The target is a DUF4168 domain-containing protein from Cytophagia.

Target sequence: MMKNLTKAVLVCLMVTLTSTAVRAQGITDQDMKDYAIIMLAQKAITDKISPYVNDLIEKQDGIDGNRYAELDAAAKGDINKLPADATDFEKQFYGIVQKRVKDRTDAAGVVVNSLAKYSLGASAYNAVKKAYASGGDTKAKIDAMMAELVTEKP

Starting minibinder: MSEEEREMMEDFMFFIDFFAATAPTMKKSEKKILLFALTSLAESLIERLEKEIEEEEDEDEEDKEEIKAFIDFLKKILKFAKEELERLD

Backbone model:
């Protein structure tokens, strides 16, 4: 009884430790670099959305930031919920801006999903993401890789 | 082409169109990051699609030619992205 219970506990412990160790040791430098590229690419796309929208509005005669904000507060992205006083021009412009925002949001999603699925692989992506969130050596390596990738070196 | 292969192509083309539209307004470092992502994705799709052609014996020749045409396009995009990365250095 005691001898068999001890063996069963050891087998469970070894399997658990082996699975955890393989996951932690299975993360390659290429996996970490691929994850760093995904994070930076997502950031590069999403950080530019608001400045891009503001520039579109500033360059457009016939509407300003305050009027666009009124339209967006009512519509919340749905052109069919625009205020009754919205002109045909204002409806068209709002629709164009909202499509441009959606295109950029979709691009960030495509980059993350495609690289996670086809380059890194869903299992490796989730493992690196979890290890990054836990901190330690993996986070430090990925942070260093991201810093190097954004540095303008020759 | 299978449904998955068509989704791969559509997603890749969406990324290309996005990059072409936005690159002129991006910082050098941001452009380099997107080109790294594009390179990584193109390389991975090429490897995956070439493996699928070799392993799929019962796929007809028209489907194989469609996939080969996409692989050729991916290789052209990969060459462009690598050359652009060098230019930005």
């Amino acid at each position: 009884m005691m001898k068999n219970l001890t063996k069963a506990v050891l087998v469970c412990l070894m399997v658990t430790l082996t699975s955890t160790a393989v996951r932690a040791q299975g993360i390659t430098d290429q996996d970490m670099k691929d994850y760093a590229i995904i994070m930076l690419a997502q950031k590069a796309i999403t950080d530019k959305i608001s400045p891009y929208v503001n520039d579109l509005i500033e360059k457009q005669d016939g509407i300003d930031g305050n009027r666009y904000a009124e339209l967006d507060a009512a519509a919340k992205g749905d052109i069919n919920k625009l205020p009754a006083d919205a002109t045909d021009f204002e409806k068209q412009f709002y629709g164009i801006v909202q499509k441009r925002v959606k295109d950029r949001t979709d691009a960030a999603g495509v980059v993350v999903n495609s690289l996670a699925k086809y380059s890194l692989g869903a299992s490796a992506y989730n493992a690196v993401k979890k290890a990054y969130a836990s901190g330690g050596d993996t986070k430090a390596k990925i942070d260093a890789m991201m810093a190097e990738l954004v540095t303008e070196k020759p | 082409m299978s449904e998955e292969e068509r989704e791969m192509m559509e997603d890749f083309m969406f990324f290309i169109d996005f990059f072409a539209a936005t690159a002129p307004t991006m910082k050098k470092s941001e452009k380099k990051i997107l080109l790294f992502a594009l390179t990584s994705l193109a390389e991975s799709l090429i490897e995956r699609l070439e493996k699928e052609i070799e392993e799929e014996e019962d796929e007809d020749e028209e489907d194989k030619e469609e996939i080969k045409a996409f692989i050729d396009f991916l290789k052209k995009i990969l060459k462009f992205a690598k050359e652009e990365l060098e230019r930005l250095d």

Nothing here was measured in a laboratory: all structures and outcomes are computational predictions.

## Design 1: S40M

S40, in the binder's second helix, hydrogen-bonded to target S119. Predicted binding improved after S40M, making this design the incumbent. Methionine kept a backbone hydrogen bond to S119 and also lay against target D34, I37 and L115. The longer side chain probably filled space that serine could not reach.

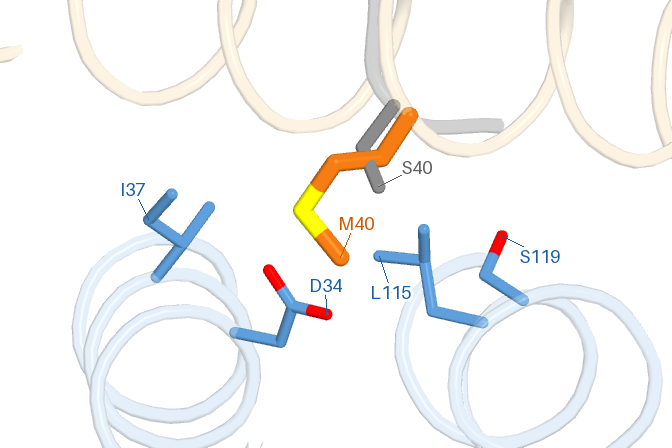
S40M beside target D34, I37, L115 and S119, with the old side chain gray, the new one orange and target residues blue. Each close-up shows one of several predicted models, with close polar atoms joined by dashes; the text follows the consensus of the predictions, so the two can differ.

## Design 2: F18D, K27V, L41Y

Binder F18, in the first helix, rested on target I45 and A107, loop residue K27 grazed target K48, and second-helix L41 met target S114 and Y118. With these substitutions, the binder was predicted to fall far below the incumbent. D18 formed a salt bridge with target R104 but left I45. Y41 hydrogen-bonded to target S114, V27 made no steady contact, and binder R48 lost its backbone hydrogen bonds to the target. The new polar contacts may have been poor compensation for lost hydrophobic packing.

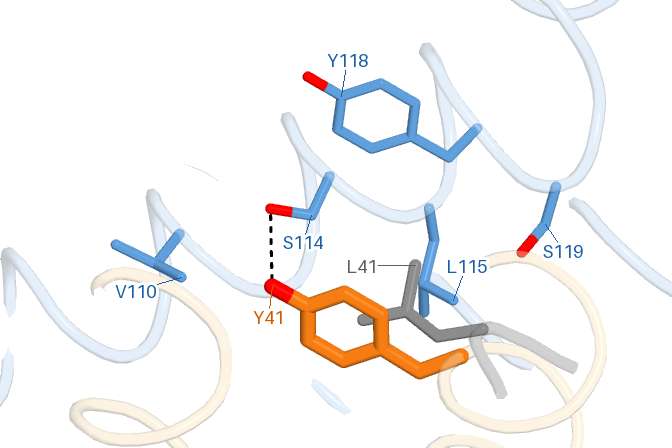
L41Y with target V110, S114, L115, Y118 and S119.

## Design 3: D11F, S29R, S44D

Binder D11, in the first helix, leaned on target V110. In the second, S29 brushed target V150 and E152, and S44 hydrogen-bonded to target S119. The variant was dropped, with far worse predicted binding. It could not be placed reliably on the target, so no contacts explain the loss.

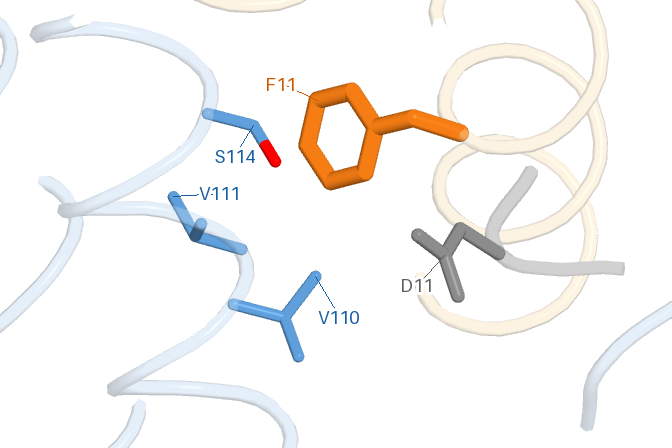
D11F with target V110, V111 and S114.

## Design 4: F18Y, K28R, F36L

Binder F18 lay on target I45 and A107. In the second helix, K28 skimmed target E152 and F36 touched target I37 and L149. Together, the substitutions boosted predicted binding, and all were carried forward. Y18 kept both contacts and added target R104, R28 remained peripheral, and L36 retained only I37. Binder T25 gained a backbone hydrogen bond to target K48. Tyrosine plausibly suited a hydrophobic patch with a charged edge, though its contribution was not isolated.

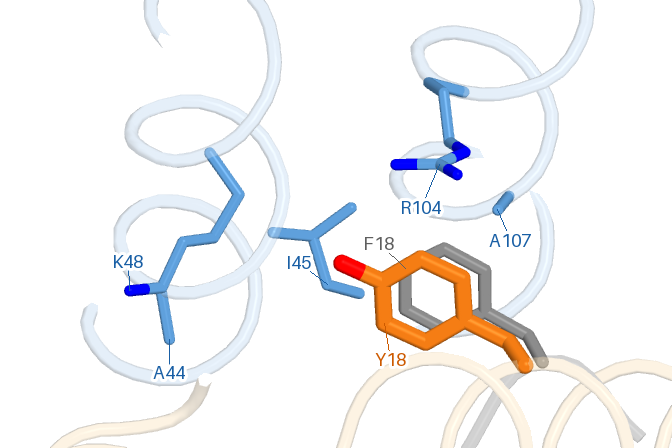
F18Y with target A44, I45, K48, R104 and A107.

## Design 5: R28F

Binder R28 made only glancing contact with target E152. Predicted binding remained comparable after R28F, so arginine stayed. The ring settled against target E152 and K153, while binder D11 lost a hydrogen bond to target S114. Packing against a charged terminal loop probably offered little.

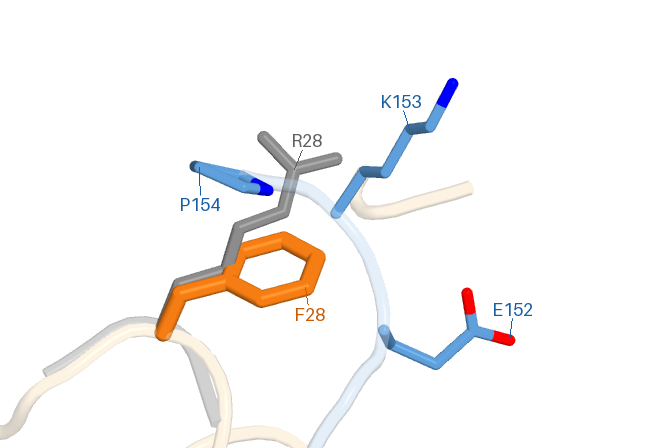
R28F with target E152, K153 and P154.

## Design 6: E4D, F14T, S44A

In the binder's first helix, E4 grazed target K117 and Y118, and F14 covered target A107 and V110. Binder S44 hydrogen-bonded to target S119. With these substitutions, the binder greatly underperformed the incumbent in prediction and was discarded. No trustworthy arrangement of the complex emerged. Alanine cannot supply serine's side-chain hydrogen bond, but that explanation remained a guess.

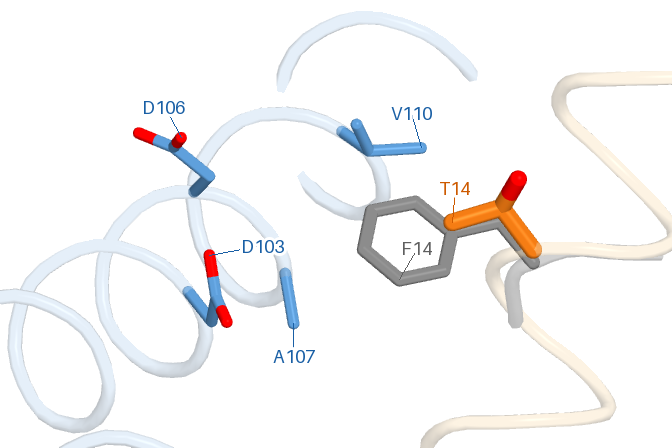
F14T, with the variant laid onto the earlier design's pose, near target D103, D106, A107 and V110.

## Design 7: L36I

Binder L36 sat against target I37. The L36I variant brought neither predicted gain nor loss and was not retained. Isoleucine touched the same residue, suggesting that this site was indifferent to where the side chain branched.

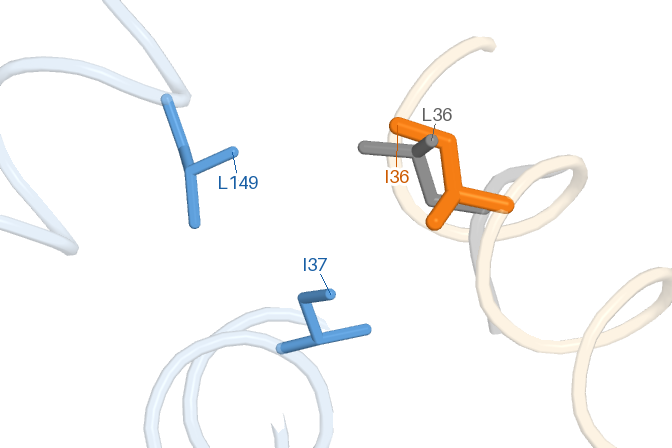
L36I with target I37 and L149.

## Design 8: F14T, T22N, M26L

Binder F14 covered target A107 and V110. Further along that helix, T22 just reached target R104, while loop residue M26 brushed target K48. The substitutions raised predicted binding, giving a new incumbent. T14 preserved both contacts, N22 hydrogen-bonded to R104, and L26 nestled against K48. An amide oxygen suits arginine, and leucine suits lysine's hydrocarbon stem, so either might have helped. F14T was evidently tolerable here, casting suspicion on its companions in design 6.

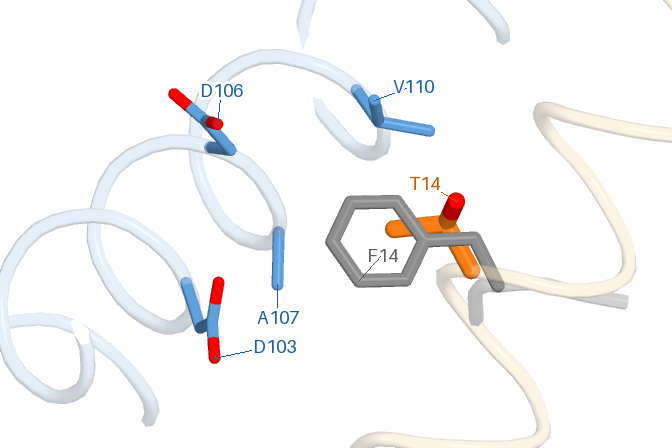
F14T with target D103, D106, A107 and V110.

## Design 9: T39I, R48K, E52V

In the binder's second helix, T39 and E52 had no steady target contact. Binder R48 lay on target Y118 and hydrogen-bonded to the backbone of target K117 and Y118. Predicted binding remained comparable, and the incumbent stood. I39 and V52 stayed unengaged, while K48 kept the packing without the hydrogen bonds. A new hydrogen bond from binder E7 to Y118 may have compensated.

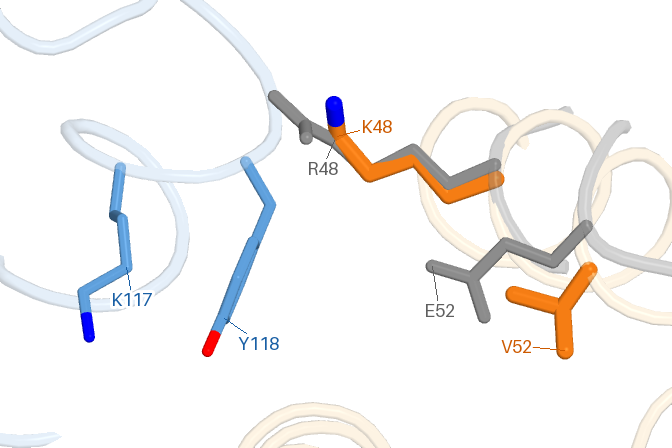
R48K and E52V with target K117 and Y118.

## Design 10: Y18Q, E30Y, I33Y

Binder Y18 spanned target I45, R104 and A107. In the second helix, E30 touched target A44 and formed a salt bridge with target K48, while I33 fitted against target L40, A41 and L149. With these substitutions, the binder was predicted to trail the incumbent by far and was rejected. The binder shifted: Q18 kept only A107, Y30 exchanged the salt bridge for a hydrogen bond to target D47, and Y33 met target L40 and V150. Removing one ring while introducing two others probably spoiled the fit.

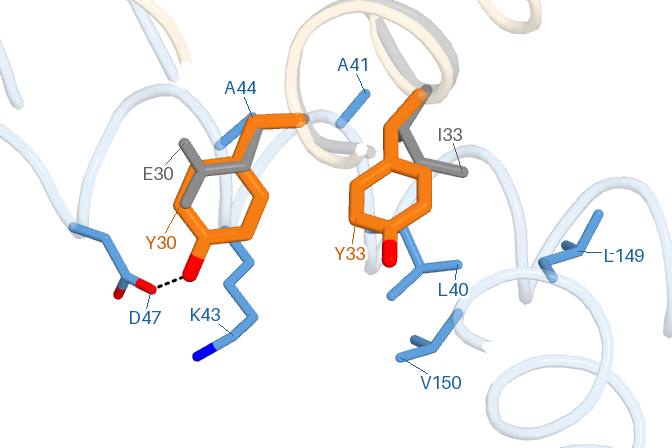
I33Y and E30Y with target L40, A41, K43, A44, D47, L149 and V150.

## Design 11: T14W, F15I, A37L

Binder T14 contacted target A107 and V110, and neighboring F15 rested on target V111. Second-helix A37 lightly touched target I37, A41 and L115. The variant was dropped, as predicted binding was far worse. W14 reached target I45, I15 kept V111, and L37 pressed on A41, V111 and L115. The binder moved, and its Y18 lost target R104 and A107, suggesting that the added bulk displaced useful contacts.

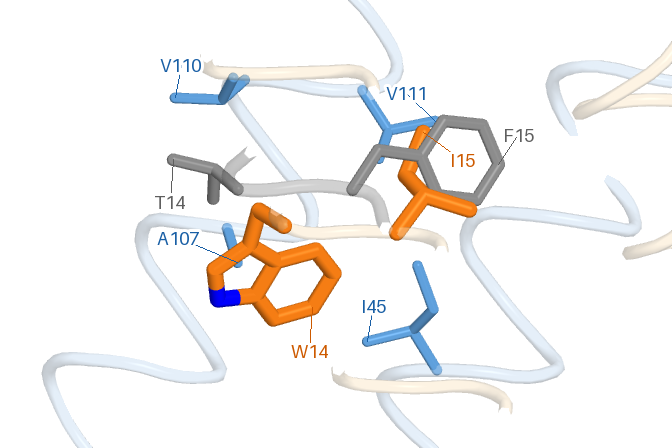
T14W and F15I with target I45, A107, V110 and V111.

## Design 12: N22F, L26K, L34V

Binder N22 hydrogen-bonded to target R104, L26 leaned on target K48, and second-helix L34 contacted target A41, A44 and I45. The substitutions did not alter predicted binding and were left behind. F22 lay against target R104 and A107, whereas K26 and V34 disengaged. The ring's packing, with new contacts from binder D11 and F15, may have offset the losses.

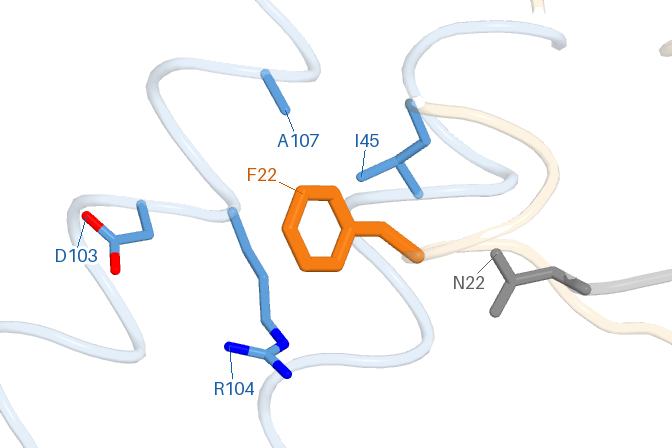
N22F, with the old binder laid onto the new pose, near target I45, D103, R104 and A107.

## Design 13: E4H, Y18F, R48Y

Binder E4 skimmed target K117 and Y118, whose backbone accepted hydrogen bonds from binder R48. Binder Y18 spanned target I45, R104 and A107. Predicted binding deteriorated after these substitutions, so the incumbent remained. H4 hydrogen-bonded to Y118, but Y48 lost steady contact, and F18 touched target I45 and K48 while leaving R104 and A107. Either loss could have outweighed the new bond.

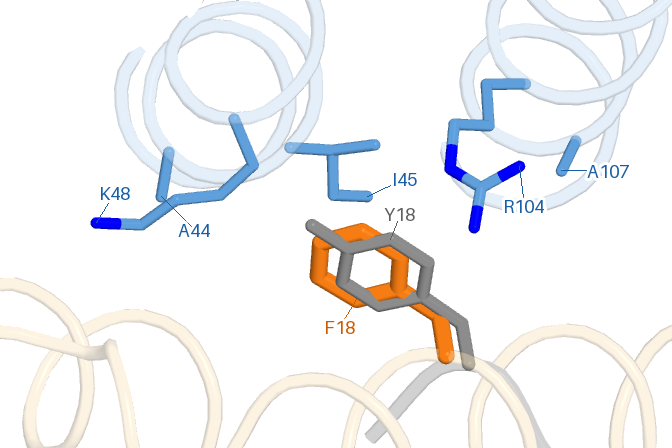
Y18F with target A44, I45, K48, R104 and A107.

## Design 14: A37L

Binder A37 sat just within reach of target I37, A41 and L115. With A37L alone, the binder was predicted to underperform the incumbent and was set aside. Leucine contacted target V111 and L115, but binder T14 and L34 each lost a contact, and binder M40 lost its backbone hydrogen bond to target S119. Leucine probably acted as a wedge, consistent with design 11.

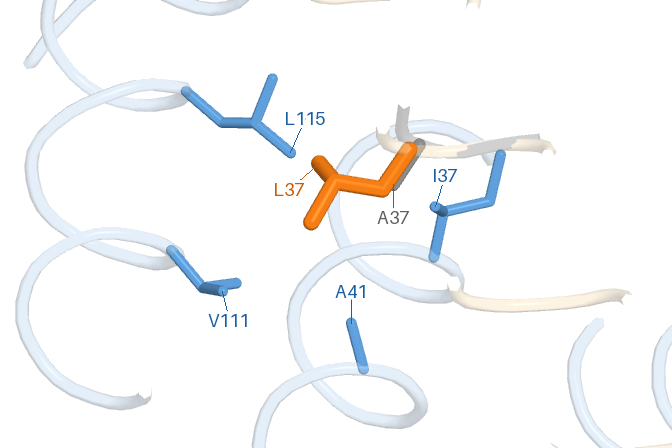
A37L with target I37, A41, V111 and L115.

## Design 15: Y18D, S44M, R48V

Binder Y18 covered target I45, R104 and A107, while binder S44 and R48 hydrogen-bonded to target S119 and the K117–Y118 backbone, respectively. The variant was dropped for far worse predicted binding. As in design 2, D18 paired with R104 but left I45. M44 touched Y118 and S119 without hydrogen bonding, and V48 disengaged. Weakening two separate patches probably cost more than the salt bridge returned.

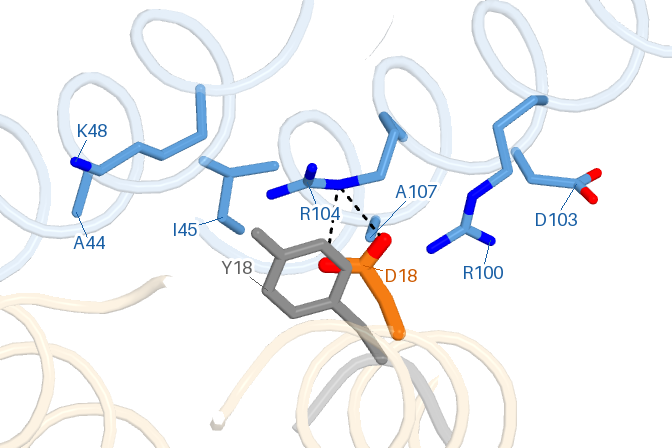
Y18D with target A44, I45, K48, R100, D103, R104 and A107.

## Design 16: M40R

Binder M40 lay against target D34, I37 and L115, with a backbone hydrogen bond to target S119. M40R left predicted binding about the same, so methionine stayed. Arginine kept the backbone bond and traded the packing for a salt bridge with D34. This site apparently accepted either way of using a long side chain.

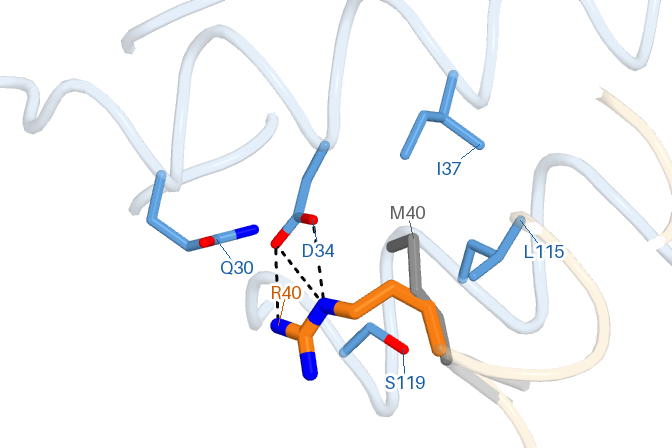
M40R with target Q30, D34, I37, L115 and S119.

## What the predictions favor

Design 8 was the best overall, with a confidently modelled interface and far better predicted binding than the start. It carried F14T, F18Y, T22N, M26L, K28R, F36L and S40M.

Final sequence: MSEEEREMMEDFMTFIDYFAANAPTLKRSEKKILLLALTMLAESLIERLEKEIEEEEDEDEEDKEEIKAFIDFLKKILKFAKEELERLD

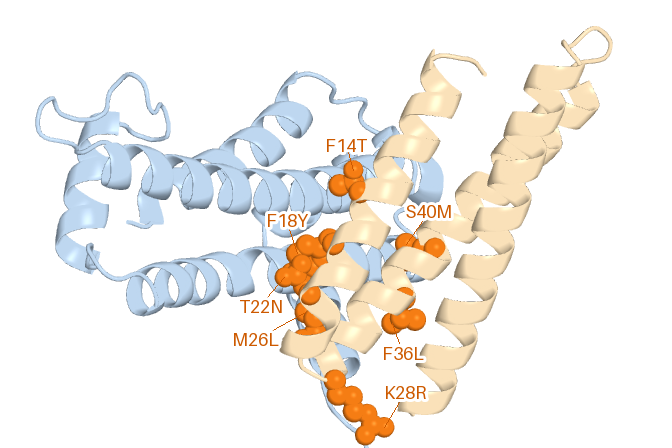
The final complex, with the target pale blue, the binder pale orange and side chains that differ from the start as orange spheres.

The predictions favored a hydrophobic center with polar contacts around it. Binder F15 covered target V111, I33 and L34 lay along target L40–I45, and M8, L41 and L45 gathered around target Y118. Binder position 40 favored a long side chain, either methionine for packing or arginine for target D34.

Evidence from combined substitutions was less certain. It favored an aromatic residue, preferably tyrosine, at binder position 18 over target I45, R104 and A107, and serine at 44 for target S119. Position 48 appeared to need a long, basic side chain beside target Y118, and E30 supplied a salt bridge to target K48. Binder positions 22, 26, 28 and 36 tolerated alternatives.

The clearest thing to avoid was leucine in place of the small alanine at binder position 37. Designs that removed the ring at 18, replaced S44, or put bulky tryptophan at 14 or tyrosines at 30 and 33 also fared poorly in prediction, although none of those substitutions was tested alone.